Q: How does an antibody grip a site where hydrophobic side chains lie among charged groups and exposed backbone? It has to cover the greasy parts without stranding the polar ones. The target is 50S ribosomal protein L7ae from Bacillota.

The target sequence is: MKNRNSEAGKFYSYLGLAMRAGRVVSGEDAVESAARRGKVQLLIVAEDASENTRRKFSALARSYRIPEVISGKKELLGQAMGRAPRAVVGVTDRGFARMLSESVQGSVQENDEE

The starting antibody Fv is: VH: QVQLQESGPGLVKPSETLSLTCTVSGFSVSKYNLHWVRQAPGKGLEWLGVIRGNGIRVYNTPFTSRLTISVDTSKNQFSLKLSSVTAADTAVYYCARASDGALDHWGQGTLVTVSS VL: EIVLTQSPDFQSVTPKEKVTITCRASQSVGDNLHWYQQKPDQSPKLLIKHASTLHSGIPSRFSGSGSGTDFTLTINSLEAEDAATYYCQQTFGVYMTFGQGTKLEIK

In silico complex, binder last:
Amino acid sequence: MKNRNSEAGKFYSYLGLAMRAGRVVSGEDAVESAARRGKVQLLIVAEDASENTRRKFSALARSYRIPEVISGKKELLGQAMGRAPRAVVGVTDRGFARMLSESVQGSVQENDEE
Amino acid sequence: QVQLQESGPGLVKPSETLSLTCTVSGFSVSKYNLHWVRQAPGKGLEWLGVIRGNGIRVYNTPFTSRLTISVDTSKNQFSLKLSSVTAADTAVYYCARASDGALDHWGQGTLVTVSS
Amino acid sequence: EIVLTQSPDFQSVTPKEKVTITCRASQSVGDNLHWYQQKPDQSPKLLIKHASTLHSGIPSRFSGSGSGTDFTLTINSLEAEDAATYYCQQTFGVYMTFGQGTKLEIK
């Protein structure tokens, strides 16, 4: 039924759903362009993105007041969306951005039977 | 019993890196959202950031260029590094565990003073 | 950023009286609003989670209410040990925030 995961375990699942719904842009140029147009509601940057990429998009996030989340490695971020490794992803839909944001601050982790 | 304990140097020189470790027991660091919160003397609570069991990190915007939160699952610890500190970073630093969003367990806090 | 504004900043109260503290959010946070008590030189302690759920081990004289933008913490029949600073906290947004605090003193 509902919710095998609470907030933490659902982040990548929600991102995959947002991708399938056409509510995600990925890749540095596409994300930067969408952000400058006010289309990005949540910015996701992989932990192993280059220092220049992280600095650039952190500054962009501050300039446009876009919440920024640091994900796992590029490969994991790409896999969540059914794509090749991605350093930067922008969520363009307010509803999906809110779902992802709630899963970030949630206290309950998906527990693999610990 | 769930417990969290901060440790690290109580005195840090300006421009250097503040480094703290939170050692936990009674739960696995990989299974919970783990937070750092600080409180300057006589002031309110200020949220610094979170690391989640799946590796997701969020840093409060004033700290995005200076803060690193990481986890060491083999030692059941998570840590804070805050670079380029100034006197404004003098505070009591708390580590905390979230449950359903709420911070239900806190460390006892450790004072870090930034002074020459 | 979601700003939480508490009222009052400070209140001097008499034991056994009813005390209310308010927290107003700059935008709706649903029920993602939590209350903490902090006594001098101690860590914060969770009192109320999700607006109205009393945390385990907290005396029943504490209660919370509200949703959206307006929240209230109530202490029915204040005890001397309730002298402390109280904080609200929201976890709706990506960036968690705290209210500025309300300090309660005993007359």

A: It needs to match shape and chemistry across helices, strands and loops. Every structure here is predicted, and every binding outcome is inferred from those models rather than measured. Numbering is sequential along each chain. Antibody residues carry VH or VL, and residues without a chain label belong to the target. Each step is compared with the parent, the best design so far.

Q: VH Arg52 rests against Val104 and hydrogen-bonds to the backbone of Ser103 and Val104. What does VH R52Y do?

A: It is computed to be unfavorable, so the parent stays. The antibody takes a different pose, with the tyrosine against Ile66 and Pro67. A rigid ring probably cannot replace a flexible, charged donor to those backbone carbonyls.

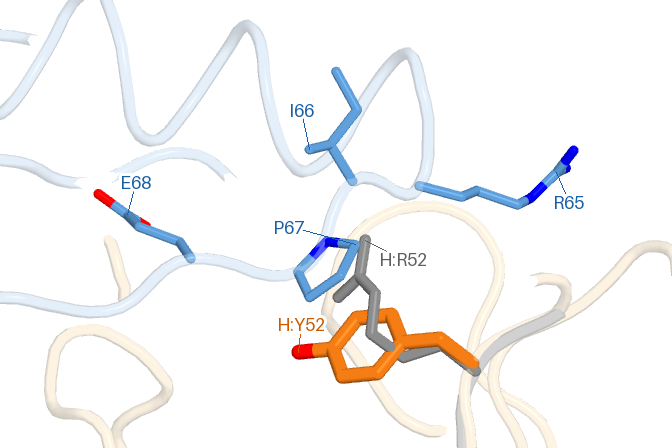
VH R52Y near target Ile66 and Pro67, with the parent overlaid on the variant's pose, the old side chain gray, the new one orange and target residues blue. These views use one predicted model apiece and draw its polar contacts as dashes; a bond that most other predictions lack is treated as absent in the text.

Q: VH Asn54 grazes Ala8, and VH Ala102 has no lasting contact. What about VH N54M/A102T?

A: The pair is computed to be neutral, and neutral mutations are not carried forward. Neither new residue holds on to the target, which may be why little changes.

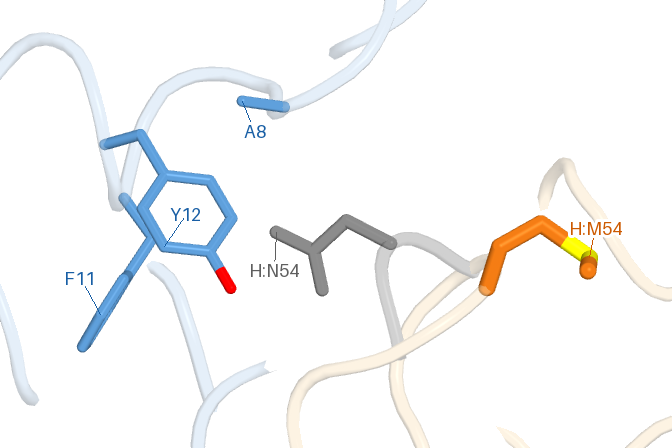
VH N54M with target Ala8, Phe11 and Tyr12.

Q: VL Tyr95 lies against Pro67 and hydrogen-bonds to the Glu68 backbone. How does VL Y95L fare?

A: It is computed to make little difference. Leucine keeps neither interaction, suggesting that the tyrosine contributes less than its contacts imply.

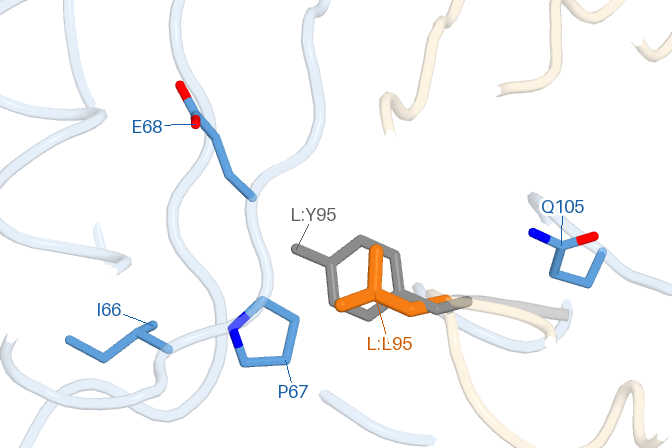
VL Y95L with target Pro67 and Glu68.

Q: And VH R52F/VL H55Q? The arginine engages Ser103 and Val104, while the histidine has no regular target partner.

A: Together they are computed to be strongly unfavorable. The pose changes, and phenylalanine meets Arg65, Ile66 and Pro67, while VL Gln55 makes no stable contact. The effects are not separated, but the resemblance to VH R52Y points to the ring and the lost backbone hydrogen bonds.

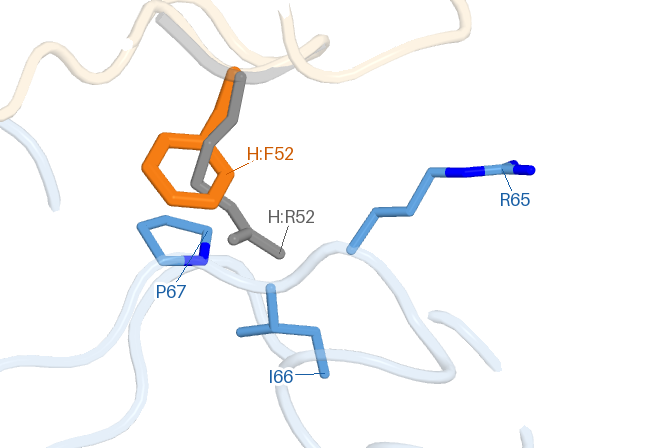
VH R52F near target Arg65, Ile66 and Pro67, with the parent overlaid on the variant's pose.

Q: VL Val94 touches Pro67 and Ser101, and its backbone hydrogen-bonds to Gln105. What comes of VL V94T?

A: The computed effect is neutral. Threonine, similar in shape, keeps the Pro67 and Gln105 interactions and hydrogen-bonds to Ser101. VL Met96 loses touch with Gln105, so gains and losses may cancel.

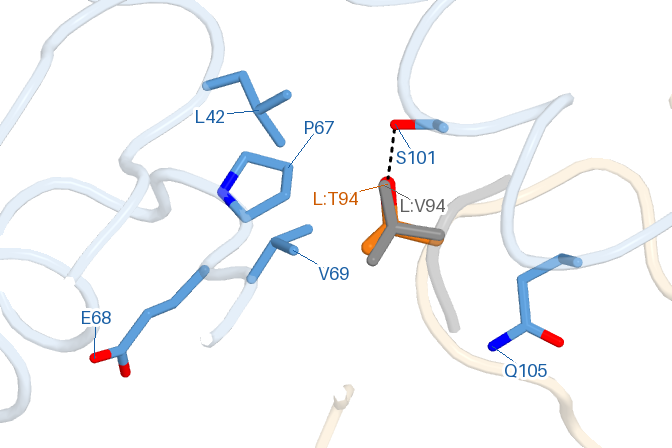
VL V94T with target Pro67, Ser101 and Gln105.

Q: What if VL Y95A removes the side chain that meets Pro67 and Glu68?

A: That is also computed to be neutral. Alanine only brushes Gln105, and the pose shifts. VH Thr61 reaches Arg62 and the VL Phe92 backbone bonds to Arg98, while VL Met96 leaves Gln105. As with leucine, the ring appears dispensable.

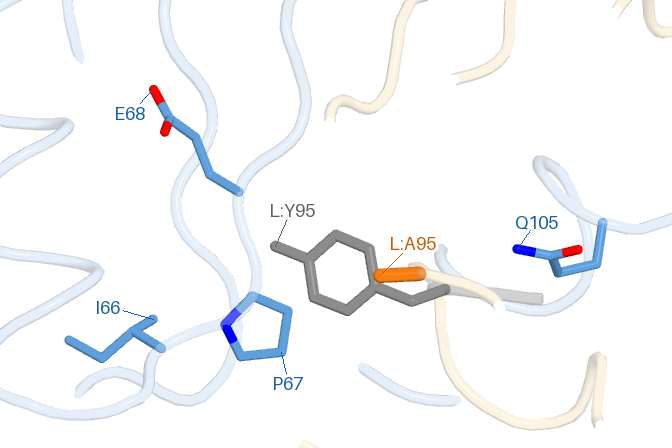
VL Y95A with target Pro67, Glu68 and Gln105.

Q: VH Gly53 makes no consistent contact. How does VH G53S compare?

A: It is computed to be level with the parent. Serine finds no partner either. Elsewhere VH Arg52 gains a hydrogen bond to the Gly106 backbone and VH Thr61 meets Arg62, without evident benefit.

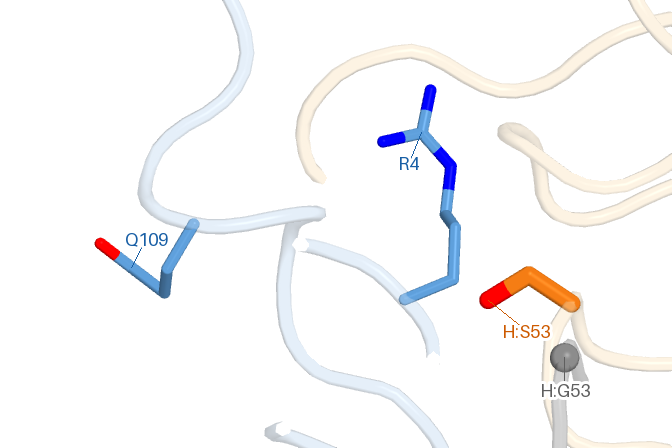
VH G53S with target Arg4 and Gln109.

Q: VH Gly55 skims Ile70, and VL Phe92 leans on Arg98. What happens with VH G55E/VL F92Y?

A: This step is computed to be favorable, and both mutations enter the parent. Glutamate fits against Ala8, Tyr12 and Gly72 and hydrogen-bonds to Tyr12. VL Tyr92 still leans on Arg98 and bonds to it through its own backbone. As the pose shifts, VH Ile56 gains Ala8, VH Arg52 loses its bond to the Val104 backbone, and VL Val94 leaves Ser101. Filling space beside the Tyr12 helix plausibly helps, but neither mutation can take the credit alone.

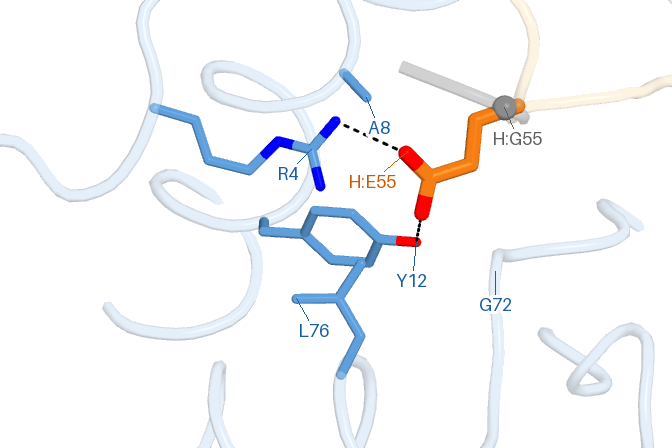
VH G55E with target Ala8, Tyr12 and Gly72.

Q: VH Arg52 now touches Glu7, Ser103 and Val104, forms a salt bridge with Glu7, and bonds to the backbone of Ser103 and Ser107. What about VH R52K?

A: Lysine is computed to be favorable and is carried forward. It keeps the packing, the salt bridge and the Ser103 bond, and reaches the backbone of Gly106 instead of Ser107. VL Val94 regains Ser101. Unlike the rings, lysine preserves a flexible positive charge, though these contacts do not clearly explain its edge over arginine.

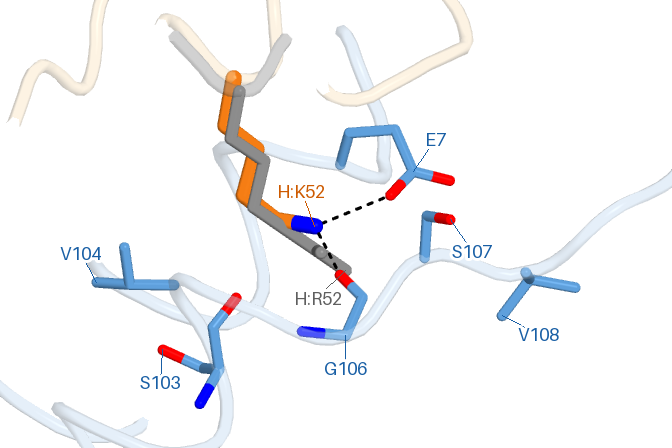
VH R52K with target Glu7, Ser103, Val104 and Gly106.

Q: The backbone of VH Asp100 hydrogen-bonds to Ser107. What does VH D100L bring?

A: No appreciable change is computed. Leucine lies against Gln109 instead, perhaps an even trade of a polar contact for packing.

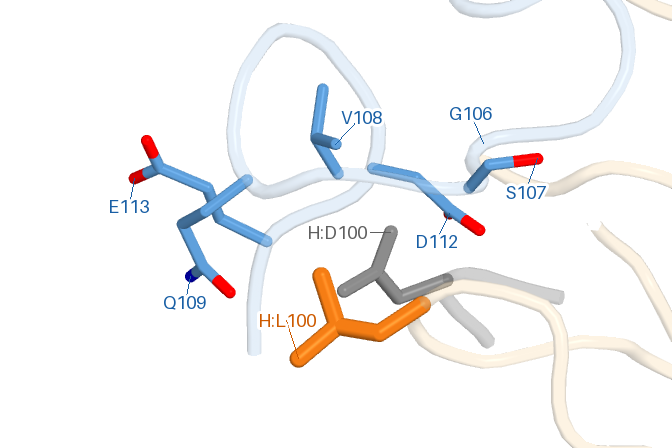
VH D100L with target Ser107 and Gln109.

Q: VH Glu55 sits against Ala8, Tyr12 and Gly72. How does VH E55W turn out?

A: The swap is computed to be neutral. Tryptophan touches Asn3 and Ala8, and its backbone bonds to Tyr12 and the Gly72 backbone. However, VH Ile56 loses Tyr12 and Ser71, and VH Lys52 loses its packing against Ser103. The bulky ring seems to gain contacts at its neighbors' expense.

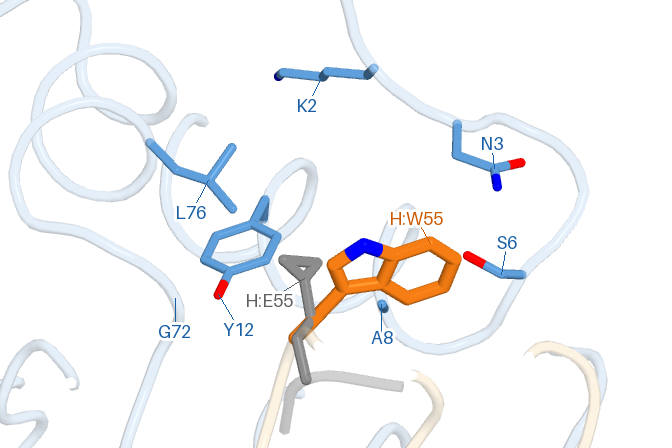
VH E55W with target Asn3, Ala8, Tyr12 and Gly72.

Q: VH Asp104 lacks a stable target contact, while VL Tyr92 engages Arg98. What of VH D104N/VL Y92W?

A: Their combined effect is computed to be negligible. Asparagine stays unengaged, and tryptophan repeats the packing and backbone bond with Arg98, while VH Tyr32 picks up Val108. Arg98 apparently accepts several kinds of ring.

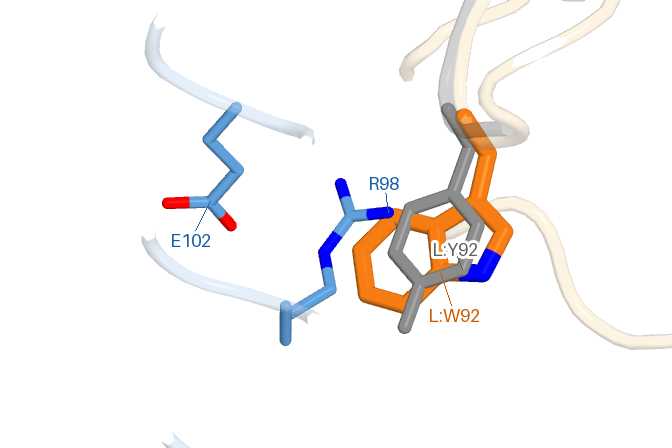
VL Y92W with target Arg98 and Glu102.

Q: VL Met96 rests on Gln105. What follows from VL M96I?

A: Isoleucine is computed to be favorable and joins the parent. It rests on Gln105 too, so the contacts do not explain the gain. A branched, less flexible side chain might cost less to hold in place.

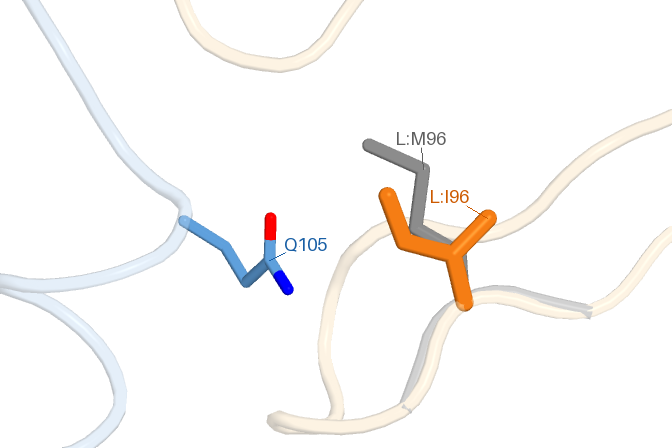
VL M96I with target Gln105.

Q: In this parent, VH Lys52 touches Glu7, Ser103 and Val104 and bonds to the backbone of Ser103 and Gly106. What does VH K52R do?

A: The reversal is computed to be neutral, so lysine stays. Arginine keeps those contacts, forms a salt bridge with Glu7, and adds bonds to the backbone of Glu7, Val104 and Ser107. VH Ser99 also pairs backbone to backbone with Val108. Extra hydrogen bonds need not improve predicted binding, and lysine's earlier advantage may depend on its surroundings.

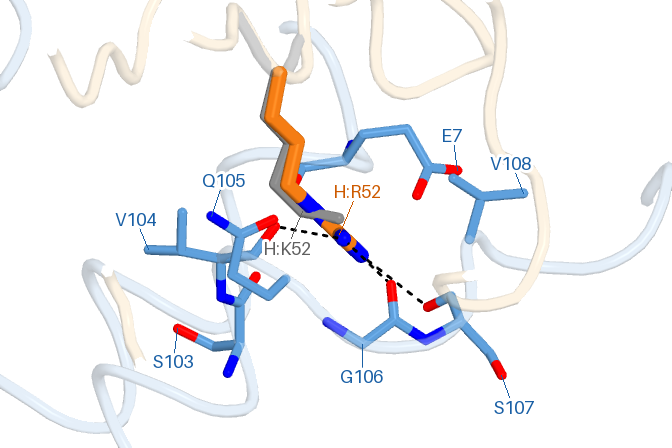
VH K52R with target Glu7, Ser103, Val104, Gly106 and Ser107.

Q: VH Gly101 has only glancing contact with Gln105 and Ser107. And VH G101S?

A: It is computed to leave things much as they are. Serine just brushes Gln105 and Gly106, probably too lightly to matter.

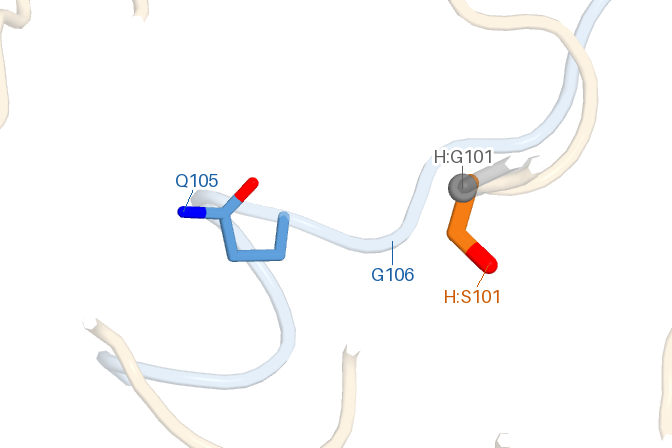
VH G101S with target Gln105 and Gly106.

Q: Which design comes out best overall?

A: The one carrying VH R52K/G55E and VL F92Y/M96I. It is computed to be far more favorable than the start, and its interface is predicted with confidence.

Its sequence is: VH: QVQLQESGPGLVKPSETLSLTCTVSGFSVSKYNLHWVRQAPGKGLEWLGVIKGNEIRVYNTPFTSRLTISVDTSKNQFSLKLSSVTAADTAVYYCARASDGALDHWGQGTLVTVSS VL: EIVLTQSPDFQSVTPKEKVTITCRASQSVGDNLHWYQQKPDQSPKLLIKHASTLHSGIPSRFSGSGSGTDFTLTINSLEAEDAATYYCQQTYGVYITFGQGTKLEIK

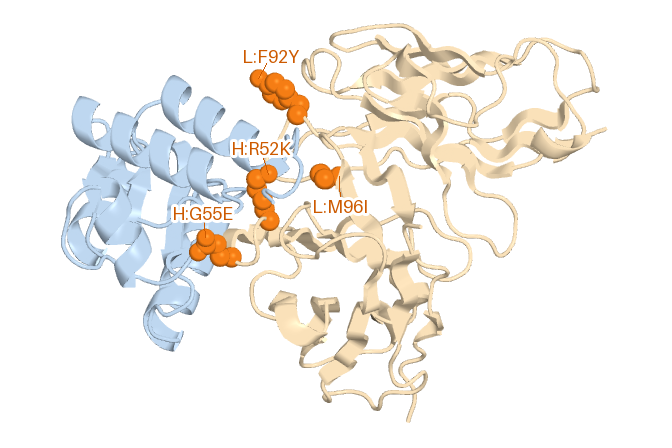
The final complex, with the target pale blue, the antibody pale orange and side chains that differ from the start as orange spheres.

Q: What, then, does this target want from a binder?

A: The predictions favor a flexible, positive hydrogen-bond donor at VH 52, between Glu7 and the backbone around Ser103. Lysine does at least as well as arginine. They also favor isoleucine at VL 96 against Gln105 and, as a pair, glutamate at VH 55 beside Tyr12 with tyrosine at VL 92 against Arg98. Tryptophan is tolerated at either of those last two positions.

In the modelled interface, VH Ile56 covers the hydrophobic patch of Ala8, Phe11, Tyr12 and Val104. VH Arg57 forms a salt bridge with Glu47 and pairs with the Ile70 backbone, while VH Val58 and VH Tyr59 cover Val69 and Ile70. These positions go unvaried, so their importance is inferred from structure alone. VL 94 accepts valine or threonine, VL 95 can do without its ring, and the mutations in the VH loop around positions 100 to 104 bring no computed gain. The clearest thing to avoid is an aromatic ring at VH 52, since both variants carrying one change pose and have poorer predicted binding.